# Swap by swap: an antibody against a PAAR repeat-containing protein

The target was a PAAR repeat-containing protein from Burkholderiaceae.

Target sequence: MGAHIYEGDRTTARGTVADGINGTGYNGRRMGYIGAPVICPACGTTGTIGRNGERFEQMWYGKVPALEDDLCLCACNPKPRLLASQHEWTAE

Starting antibody Fv, numbered sequentially along each chain: VH: QVQLQESGPGLVKPSETLSLTCTVSGFSMSDFSWHWVRQAPGKGLEWLGVILGGEHYRYNTPFTSRLTISVDTSKNQFSLKLSSVTAADTAVYYCARSQPKSIDHWGQGTLVTVSS VL: EIVLTQSPDFQSVTPKEKVTITCRASQSVRSLLHWYQQKPDQSPKLLIKHTSTRASGIPSRFSGSGSGTDFTLTINSLEAEDAATYYCQQAGVLPNTFGQGTKLEIK

Structure prediction before any mutation:
């Protein structure tokens, strides 16, 4: 039951979600998805959004929506977590 | 006593923008999800999109480049704009409310005809 | 996208008979499947939400069942006023989709 992640949302390591799902939006920023690129300044690599734990997943527009606390799969150890910029729209 | 009422031009020329407004009475718009659904004459229902809280939107795939749904909370209204229309966009357009995911209130519908 | 396939497309039925309409989803929608009734020249009306819960004011002759991909709307003793087109809708996966509709007529 986590909040949806959007393009431009940050990580605990000051990373930035860099892509989103066409046809969605929040203040001009598209919804993030599993596998979306995340630019991570802490380790200097571009990671991808990874799942944090098990959950029921349904594909939205051919992609799985990312949720708060999902992981940035970059070179950092431990992996940074995604921080939601909003809590009005959450996963069911 | 929730009421939803569509308004706007009933005739739109091809290539122009279809624009409709739904006026809502009885509830704050931020508490619900607001939908547009259409029905071509003699055909089934087609979901166009939804907006939540005035800011979060989801559009059906064929419409992602042409559709805008927006909310004016000061007027208790939400709107539909569909650009570059063709005769295939002729339909009855319904505004609707969901809570949380079942559409429990529908407007009466307004026919929009796309014709020269 | 999830395709909802209703069966039958059309049925002519005798009053007081039991009617069964099915809706099959191409992927699981869990329990987020709703049924609507649309009488001629009217807006759709919510009948059943979340697979099996009747909406307010809906007569007890209407019931819903199913889960995952296979869903059923049942009218246990058809009345003349039930002549309408019935649609299933899934809200479990975006984009949301409707079935193609099932038209019921009274013999």
């Amino acid at each position: 039951m986590g909040a949806h992640i959007y393009e431009g949302d940050r990580t605990t390591a000051r990373g930035t979600v860099a892509d989103g799902i066409n046809g969605t939006g929040y203040n001009g920023r598209r919804m993030g998805y599993i596998g979306a690129p995340v630019i991570c300044p802490a380790c200097g690599t571009t990671g991808t959004i990874g799942r944090n734990g098990e959950r029921f997943e349904q594909m939205w527009y051919g992609k799985v929506p990312a949720l708060e606390d999902d992981l940035c799969l970059c070179a950092c150890n431990p992996k940074p977590r995604l921080l939601a910029s909003q809590h009005e729209w959450t996963a069911e | 006593q929730v009421q939803l009422q569509e308004s706007g031009p009933g005739l739109v020329k091809p290539s122009e923008t279809l624009s409709l407004t739904c006026t809502v009475s009885g509830f704050s718009m931020s508490d619900f999800s607001w939908h547009w659904v259409r029905q071509a004459p003699g055909k089934g229902l087609e979901w166009l999109g939804v907006i939540l809280g005035g800011e979060h939107y989801r559009y059906n795939t064929p419409f992602t480049s042409r559709l805008t749904i927006s909310v004016d909370t000061s007027k208790n209204q939400f709107s539909l704009k569909l650009s570059s229309v063709t005769a295939a966009d002729t339909a009855v357009y319904y505004c609707a409310r969901s809570q949380p995911k079942s559409i429990d209130h529908w407007g009466q519908g307004t026919l929009v005809t796309v014709s020269s | 996208e999830i395709v909802l396939t209703q069966s039958p497309d059309f049925q002519s039925v005798t009053p007081k008979e039991k009617v069964t309409i099915t809706c099959r989803a191409s992927q699981s929608v869990r329990s987020l499947l709703h049924w609507y009734q649309q009488k001629p020249d009217q807006s759709p009306k919510l009948l059943i939400k979340h697979t099996s819960t009747r909406a307010s004011g809906i007569p007890s002759r209407f019931s819903g069942s199913g889960s995952g991909t296979d869903f059923t709307l049942t009218i246990n003793s058809l009345e003349a006023e039930d002549a309408a087109t019935y649609y299933c809708q899934q809200a479990g996966v975006l984009p949301n989709t409707f079935g193609q509709g099932t038209k019921l007529e009274i013999k």

Nothing was measured at the bench: all structures were computed, and each effect was judged by how a structure predictor scored the interface.

## Step 1: VH Y57W and VL V93L

These swaps enlarged VH Tyr57 in CDR-H2 and VL Val93 in CDR-L3. Neither had contacts to read, because the starting design, the initial baseline, could not be placed reliably on the target. The pair ranked lower. Its placement was also uncertain, leaving no structural explanation.

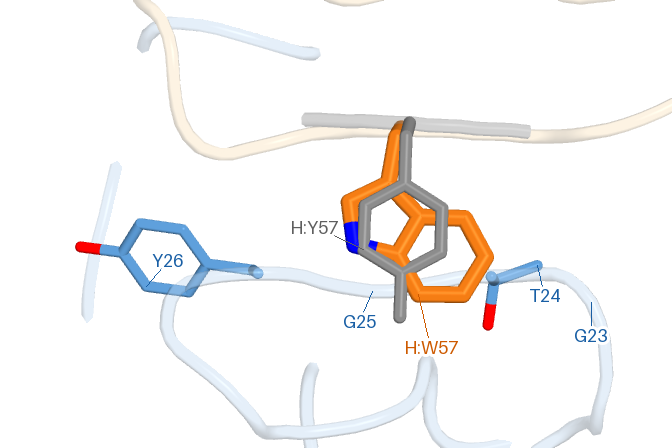
VH Y57W near target residues Gly23 to Tyr26, with the old side chain gray, the new one orange and the target's residues blue. In every panel, a dashed line is a polar contact in that particular model; the discussion ignores those that don't recur across predictions.

## Step 2: VH Y59N and VL R30Y

VH Tyr59 in CDR-H2 traded its ring for a small amide, while VL Arg30 in CDR-L1 traded its charge for a ring. The result was inferior by the score and still lacked a dependable pose.

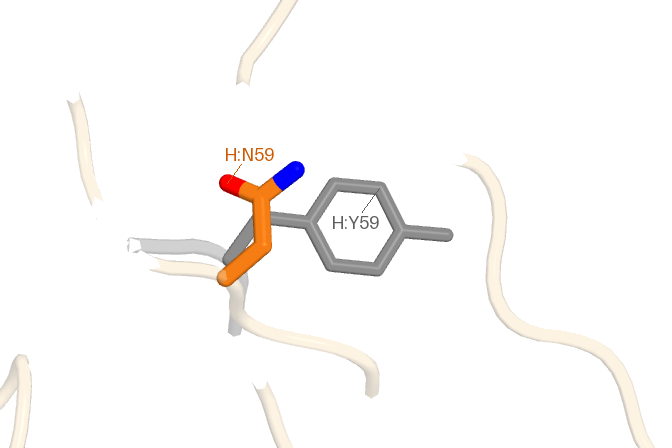
VH Y59N, with the old binder laid onto the new pose and no target residue close enough to draw.

## Step 3: VH H56W and VL G92N

Bulk was added at VH His56 in CDR-H2 and at the flexible VL Gly92 in CDR-L3. The combination was computed to be unfavorable, and no trustworthy interface emerged to show why.

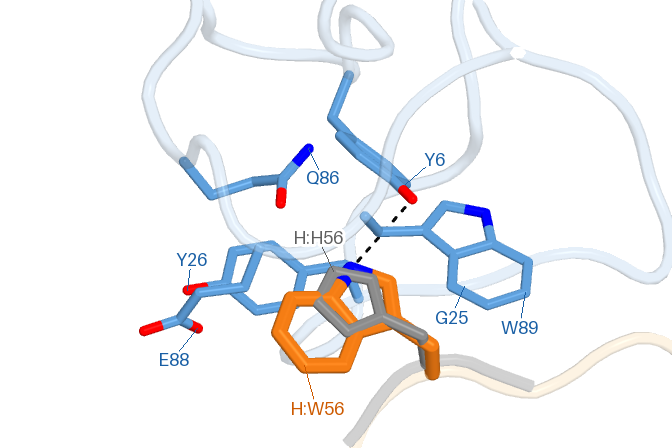
VH H56W with target Tyr6, Tyr26, Gln86, Glu88 and Trp89.

## Step 4: VL L94D

A negatively charged aspartate replaced the hydrophobic VL Leu94 in CDR-L3. This was predicted to be harmful. Losing nonpolar surface may have mattered, but the pose remained unsettled, and the starting design stayed the baseline.

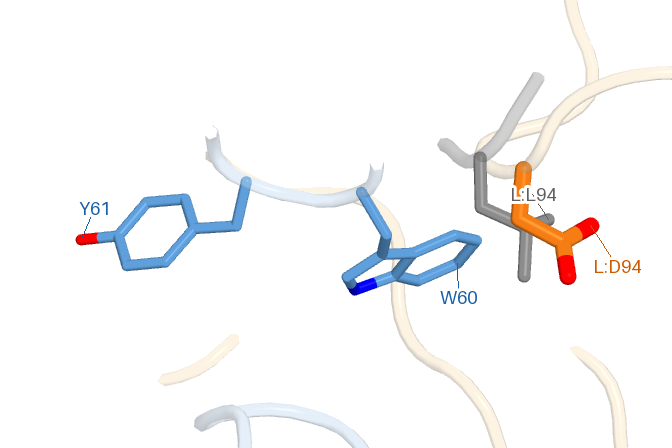
VL L94D beside target Trp60 and Tyr61.

## Step 5: VH R58A

The long, positively charged VH Arg58 in CDR-H2, with no assignable contacts, was cut back to alanine. The design ranked far higher and became the baseline.

The antibody now took a well-defined pose, with VH Ala58 just brushing target Gly23, Thr24, Tyr61 and Trp89. Since alanine contributed so little contact, the likely benefit was the removal of an obstacle. Arginine may have been too large to let its neighbors, VH Tyr57 and Tyr59, reach the target's backbone.

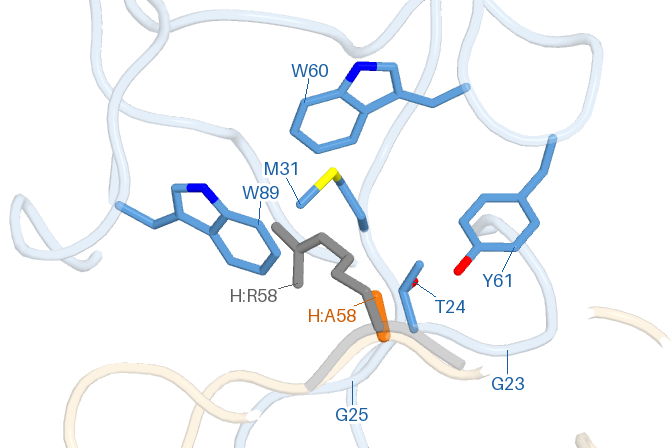
VH R58A among target Gly23, Thr24, Tyr61 and Trp89.

## Step 6: VH Y59W and VL L32I

VH Tyr59 used its backbone to hydrogen-bond with target Tyr61 and with the backbone of target Gly23, while VL Leu32 in CDR-L1 grazed target Gln58. With tryptophan and isoleucine in their places, the antibody was predicted to bind more weakly.

VH Trp59 kept those bonds, VL Ile32 lightly touched target Glu92, and VL Val93 gained packing against target Gln58. These contacts did not explain the decline.

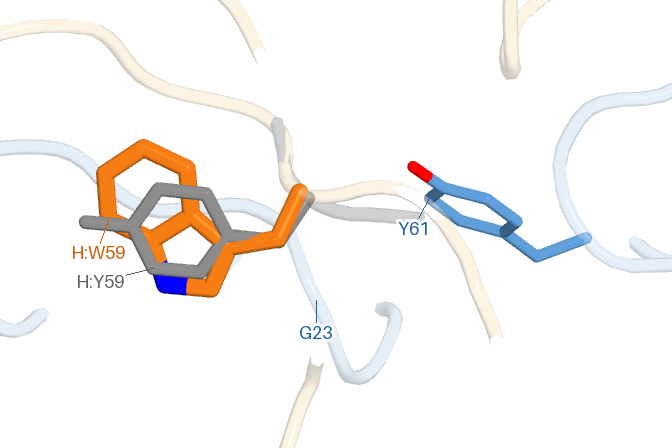
VH Y59W next to target Gly23 and Tyr61.

## Step 7: VH H56M

Methionine replaced VH His56, which had nestled against target Tyr6, Tyr26, Gln86, Glu88 and Trp89 and hydrogen-bonded to Tyr6 and Glu88. The swap was predicted to be harmless but offered no clear gain, so the baseline stood.

Methionine lost the hydrogen bonds and kept all the packing except that on target Tyr6. Filling this partly aromatic site apparently mattered more than making polar bonds in it.

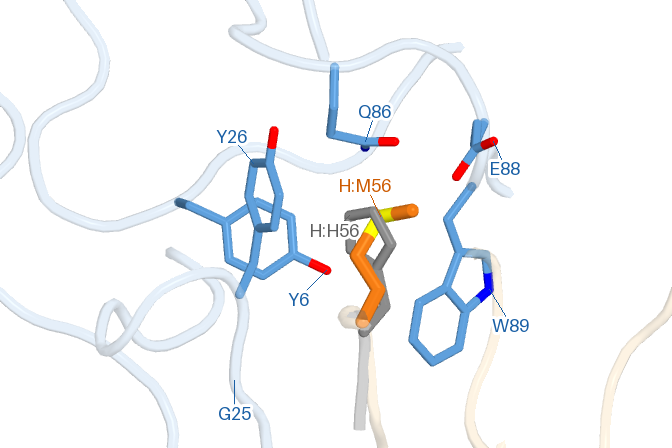
VH H56M amid target Tyr6, Tyr26, Gln86, Glu88 and Trp89.

## Step 8: VH G53N and VH K101Y

VH Gly53 in CDR-H2, at the edge of contact with target Glu88, became asparagine. VH Lys101 in CDR-H3, which lay against target Glu92 and formed a salt bridge with it, became tyrosine. The pair was inferior by the score.

VH Asn53 still only skimmed target Glu88, and VH Tyr101 packed against target Glu92 with a hydrogen bond. Giving up the charge pair was a plausible cost, although neither swap was tested alone.

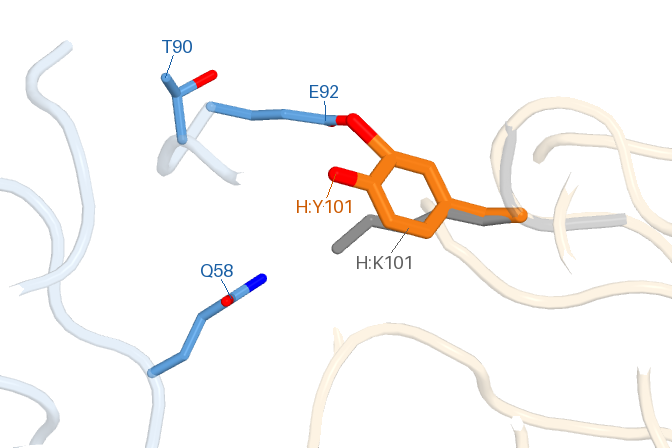
VH K101Y with target Gln58, Thr90 and Glu92.

## Step 9: VH H56Y and VL L32N

Tyrosine replaced VH His56, the hydrogen-bond partner of target Tyr6 and Glu88, and asparagine replaced VL Leu32, which scarcely reached target Gln58. The design ranked about level with the baseline and was not kept.

VH Tyr56 retained histidine's packing partners without its hydrogen bonds, again suggesting that those bonds were dispensable. VL Asn32 brushed target Glu92, and VL Val93 settled against target Gln58.

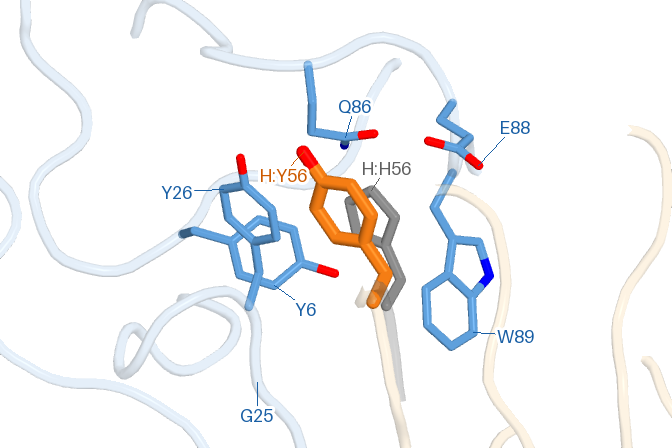
VH H56Y among target Tyr6, Tyr26, Gln86, Glu88 and Trp89.

## Step 10: VH Y57L

VH Tyr57 rested on target Thr24 and Gly25, sharing a backbone-to-backbone hydrogen bond with the latter. Changing it to leucine was computed to be highly unfavorable, and the pose became unreliable.

Glycine leaves a loop's backbone exposed, and a flat ring can lie across such a surface. A branched leucine probably covered it poorly.

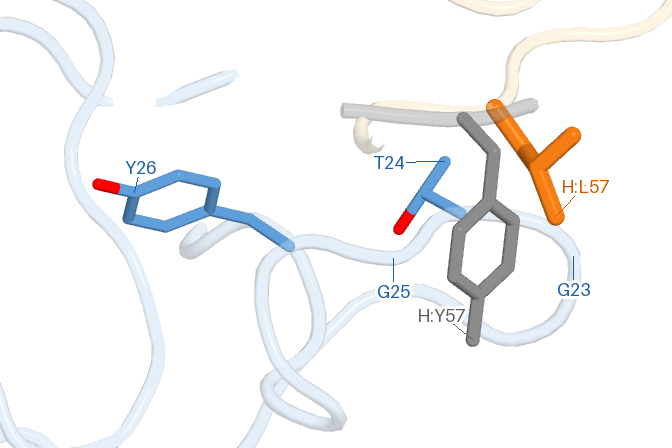
VH Y57L alongside target residues Gly23 to Tyr26.

## Step 11: VH Y57L and VH Y59E

The same leucine swap came with a glutamate in place of VH Tyr59, whose backbone bonded to target Gly23 and Tyr61. This design ranked far lower than the baseline, with no credible placement. Y57L had done comparable damage alone, so the glutamate's effect could not be read.

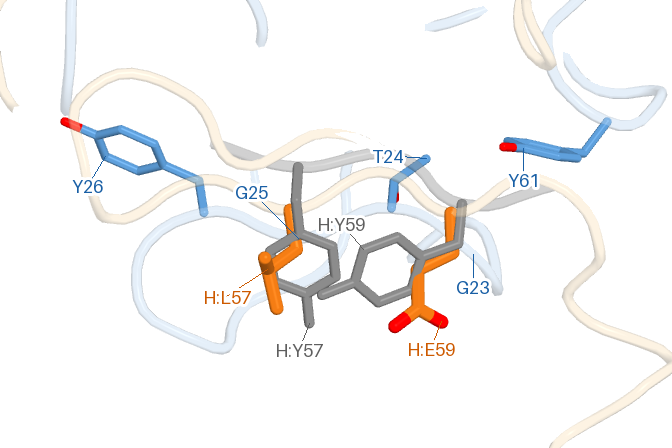
VH Y57L and Y59E with target residues Gly23 to Tyr26 and Tyr61.

## Step 12: VH Y57W

VH Tyr57, lying over target Thr24 and Gly25, now became tryptophan. The antibody was predicted to bind more tightly, and the swap joined R58A in the baseline.

VH Trp57 preserved the backbone bond to target Gly25 and extended the packing to Gly23, presumably because its broader ring covered more of the loop. Step 1 had included the same swap and ranked lower, but there it came with VL V93L, and VH Arg58 may have blocked the approach.

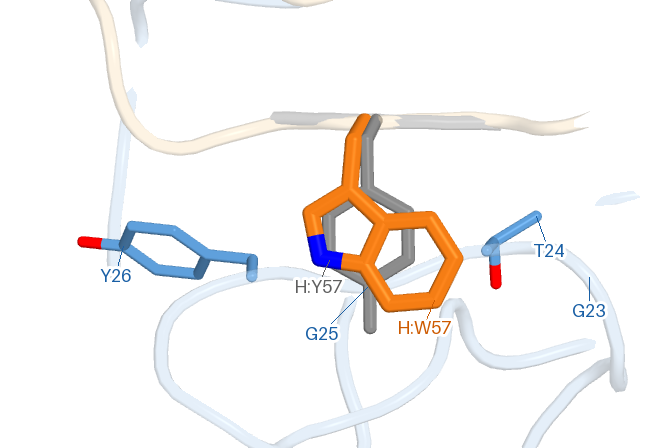
VH Y57W beside target Gly23, Thr24, Gly25 and Tyr26.

## Step 13: VH G53Y and VH H56M

Tyrosine replaced VH Gly53, which hardly touched target Glu88. Methionine replaced VH His56, which filled its usual site and in this baseline hydrogen-bonded to target Gln86 and Glu88. The pair proved superior by the score, and both were carried forward.

VH Met56 packed against target Tyr6, Tyr26, Gln86, Glu88 and Trp89, while the backbones of VH Tyr53 and Gly54 gained hydrogen bonds to target Glu88. Packing was lost between VH Glu55 and target Tyr26, and between VH Lys101 and target Glu92. Since H56M alone had been neutral on an earlier baseline, replacing the glycine may have helped shape the loop, though the swaps could have acted together.

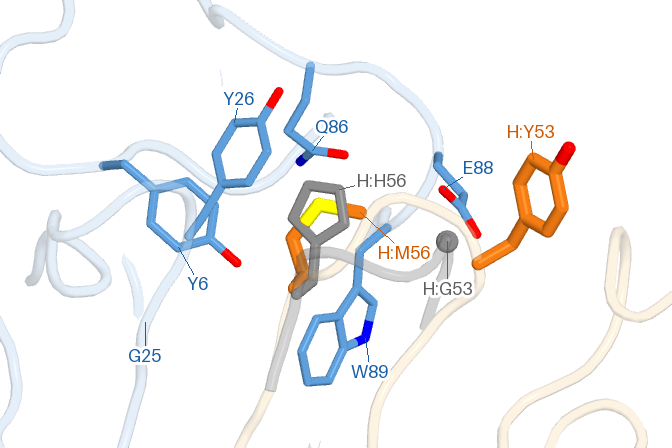
VH H56M and G53Y with target Tyr6, Tyr26, Gln86, Glu88 and Trp89.

## Step 14: VH W57Y and VH A58R

VH Trp57, spread over target Gly23 to Gly25, and VH Ala58, tucked near target Gly23, Thr24, Tyr61 and Trp89, reverted to their starting identities. This was predicted to be very harmful, and the pose could no longer be trusted.

Tyrosine at VH position 57 had supported a clear pose in step 5, so crowding by the returning arginine was the likelier main cause.

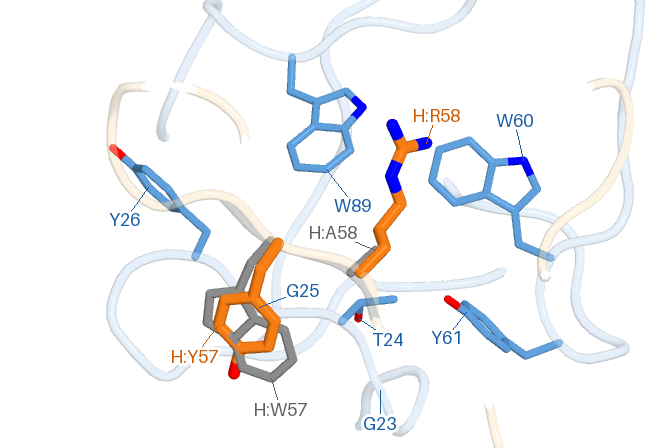
VH W57Y and A58R near target residues Gly23 to Tyr26, Trp60, Tyr61 and Trp89.

## Step 15: VH Y53E and VL R30I

VH Tyr53, bonded through its backbone to target Glu88, became glutamate, and VL Arg30, leaning on target Phe56, became isoleucine. The pair was computed to be roughly neutral, and the baseline was unchanged.

VH Glu53 kept the backbone bond despite bringing a like charge near target Glu88, and VL Ile30 still met target Phe56. Neither contact seemed to require the previous side chain.

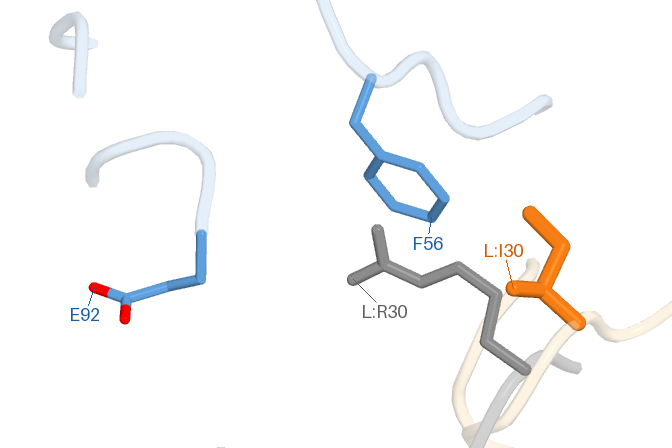
VL R30I with target Phe56 and Glu92.

## Step 16: VL V93T and VL L94H

Threonine replaced VL Val93, which made only glancing contact with target Met59 and Trp60. Histidine replaced VL Leu94, which sat against target Trp60, Tyr61 and Trp89 and paired backbones with Tyr61. The design ranked higher and became the baseline.

VL Thr93 gained a hydrogen bond to the backbone of target Met59, and VL His94 kept leucine's contacts. Threonine adds a hydroxyl to a valine-like shape, and histidine offers a ring to aromatic neighbors, so either or both could have helped.

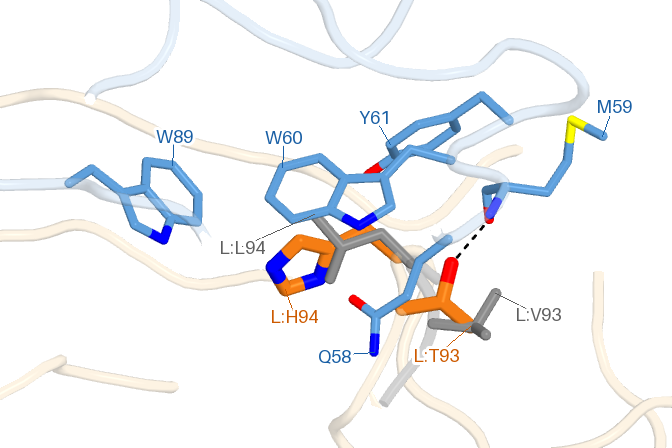
VL L94H and V93T with target residues Gln58 to Tyr61 and Trp89.

## The resulting design

The best design came from step 16 and carried VH G53Y, H56M, Y57W and R58A with VL V93T and L94H. It ranked far higher than the start and had a confidently predicted interface.

Final sequence: VH: QVQLQESGPGLVKPSETLSLTCTVSGFSMSDFSWHWVRQAPGKGLEWLGVILYGEMWAYNTPFTSRLTISVDTSKNQFSLKLSSVTAADTAVYYCARSQPKSIDHWGQGTLVTVSS VL: EIVLTQSPDFQSVTPKEKVTITCRASQSVRSLLHWYQQKPDQSPKLLIKHTSTRASGIPSRFSGSGSGTDFTLTINSLEAEDAATYYCQQAGTHPNTFGQGTKLEIK

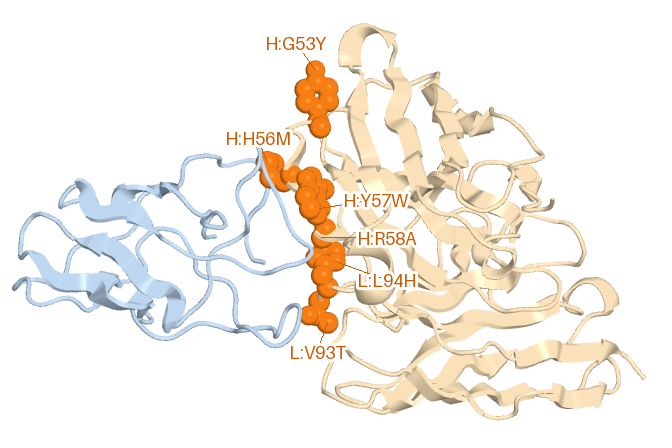
The whole final complex, with the target pale blue, the binder pale orange and side chains that differ from the start as orange spheres.

## What this target wants from a binder

The predictions favored a close approach by CDR-H2 to the target's loops. That called for a small residue at VH position 58 and a broad aromatic at 57, where tryptophan outranked tyrosine, with the backbones of VH 57 and 59 bonding to target Gly25 and Gly23. VH position 56 suited a side chain that filled the site around target Tyr26 and Trp89, with hydrogen bonds optional. Target Glu88 was held by the backbones of VH 53 and 54, while VH Leu52 packed against it and target Trp89.

In CDR-L3, the favored pair was a small hydrogen-bond donor at VL position 93 and a ring at 94, facing target Met59 to Tyr61. VL Pro95 on target Tyr61, VL Arg30 on target Phe56, VH Thr64 on target Gly23 and VH Lys101 on target Glu92 completed the modelled interface.

The predictions argued most clearly against arginine at VH 58 and leucine at VH 57. Aspartate at VL 94 was also disfavored, though tested only before a pose emerged. Replacing VH Tyr59 or Lys101 deserved caution too, on the weaker evidence of paired swaps.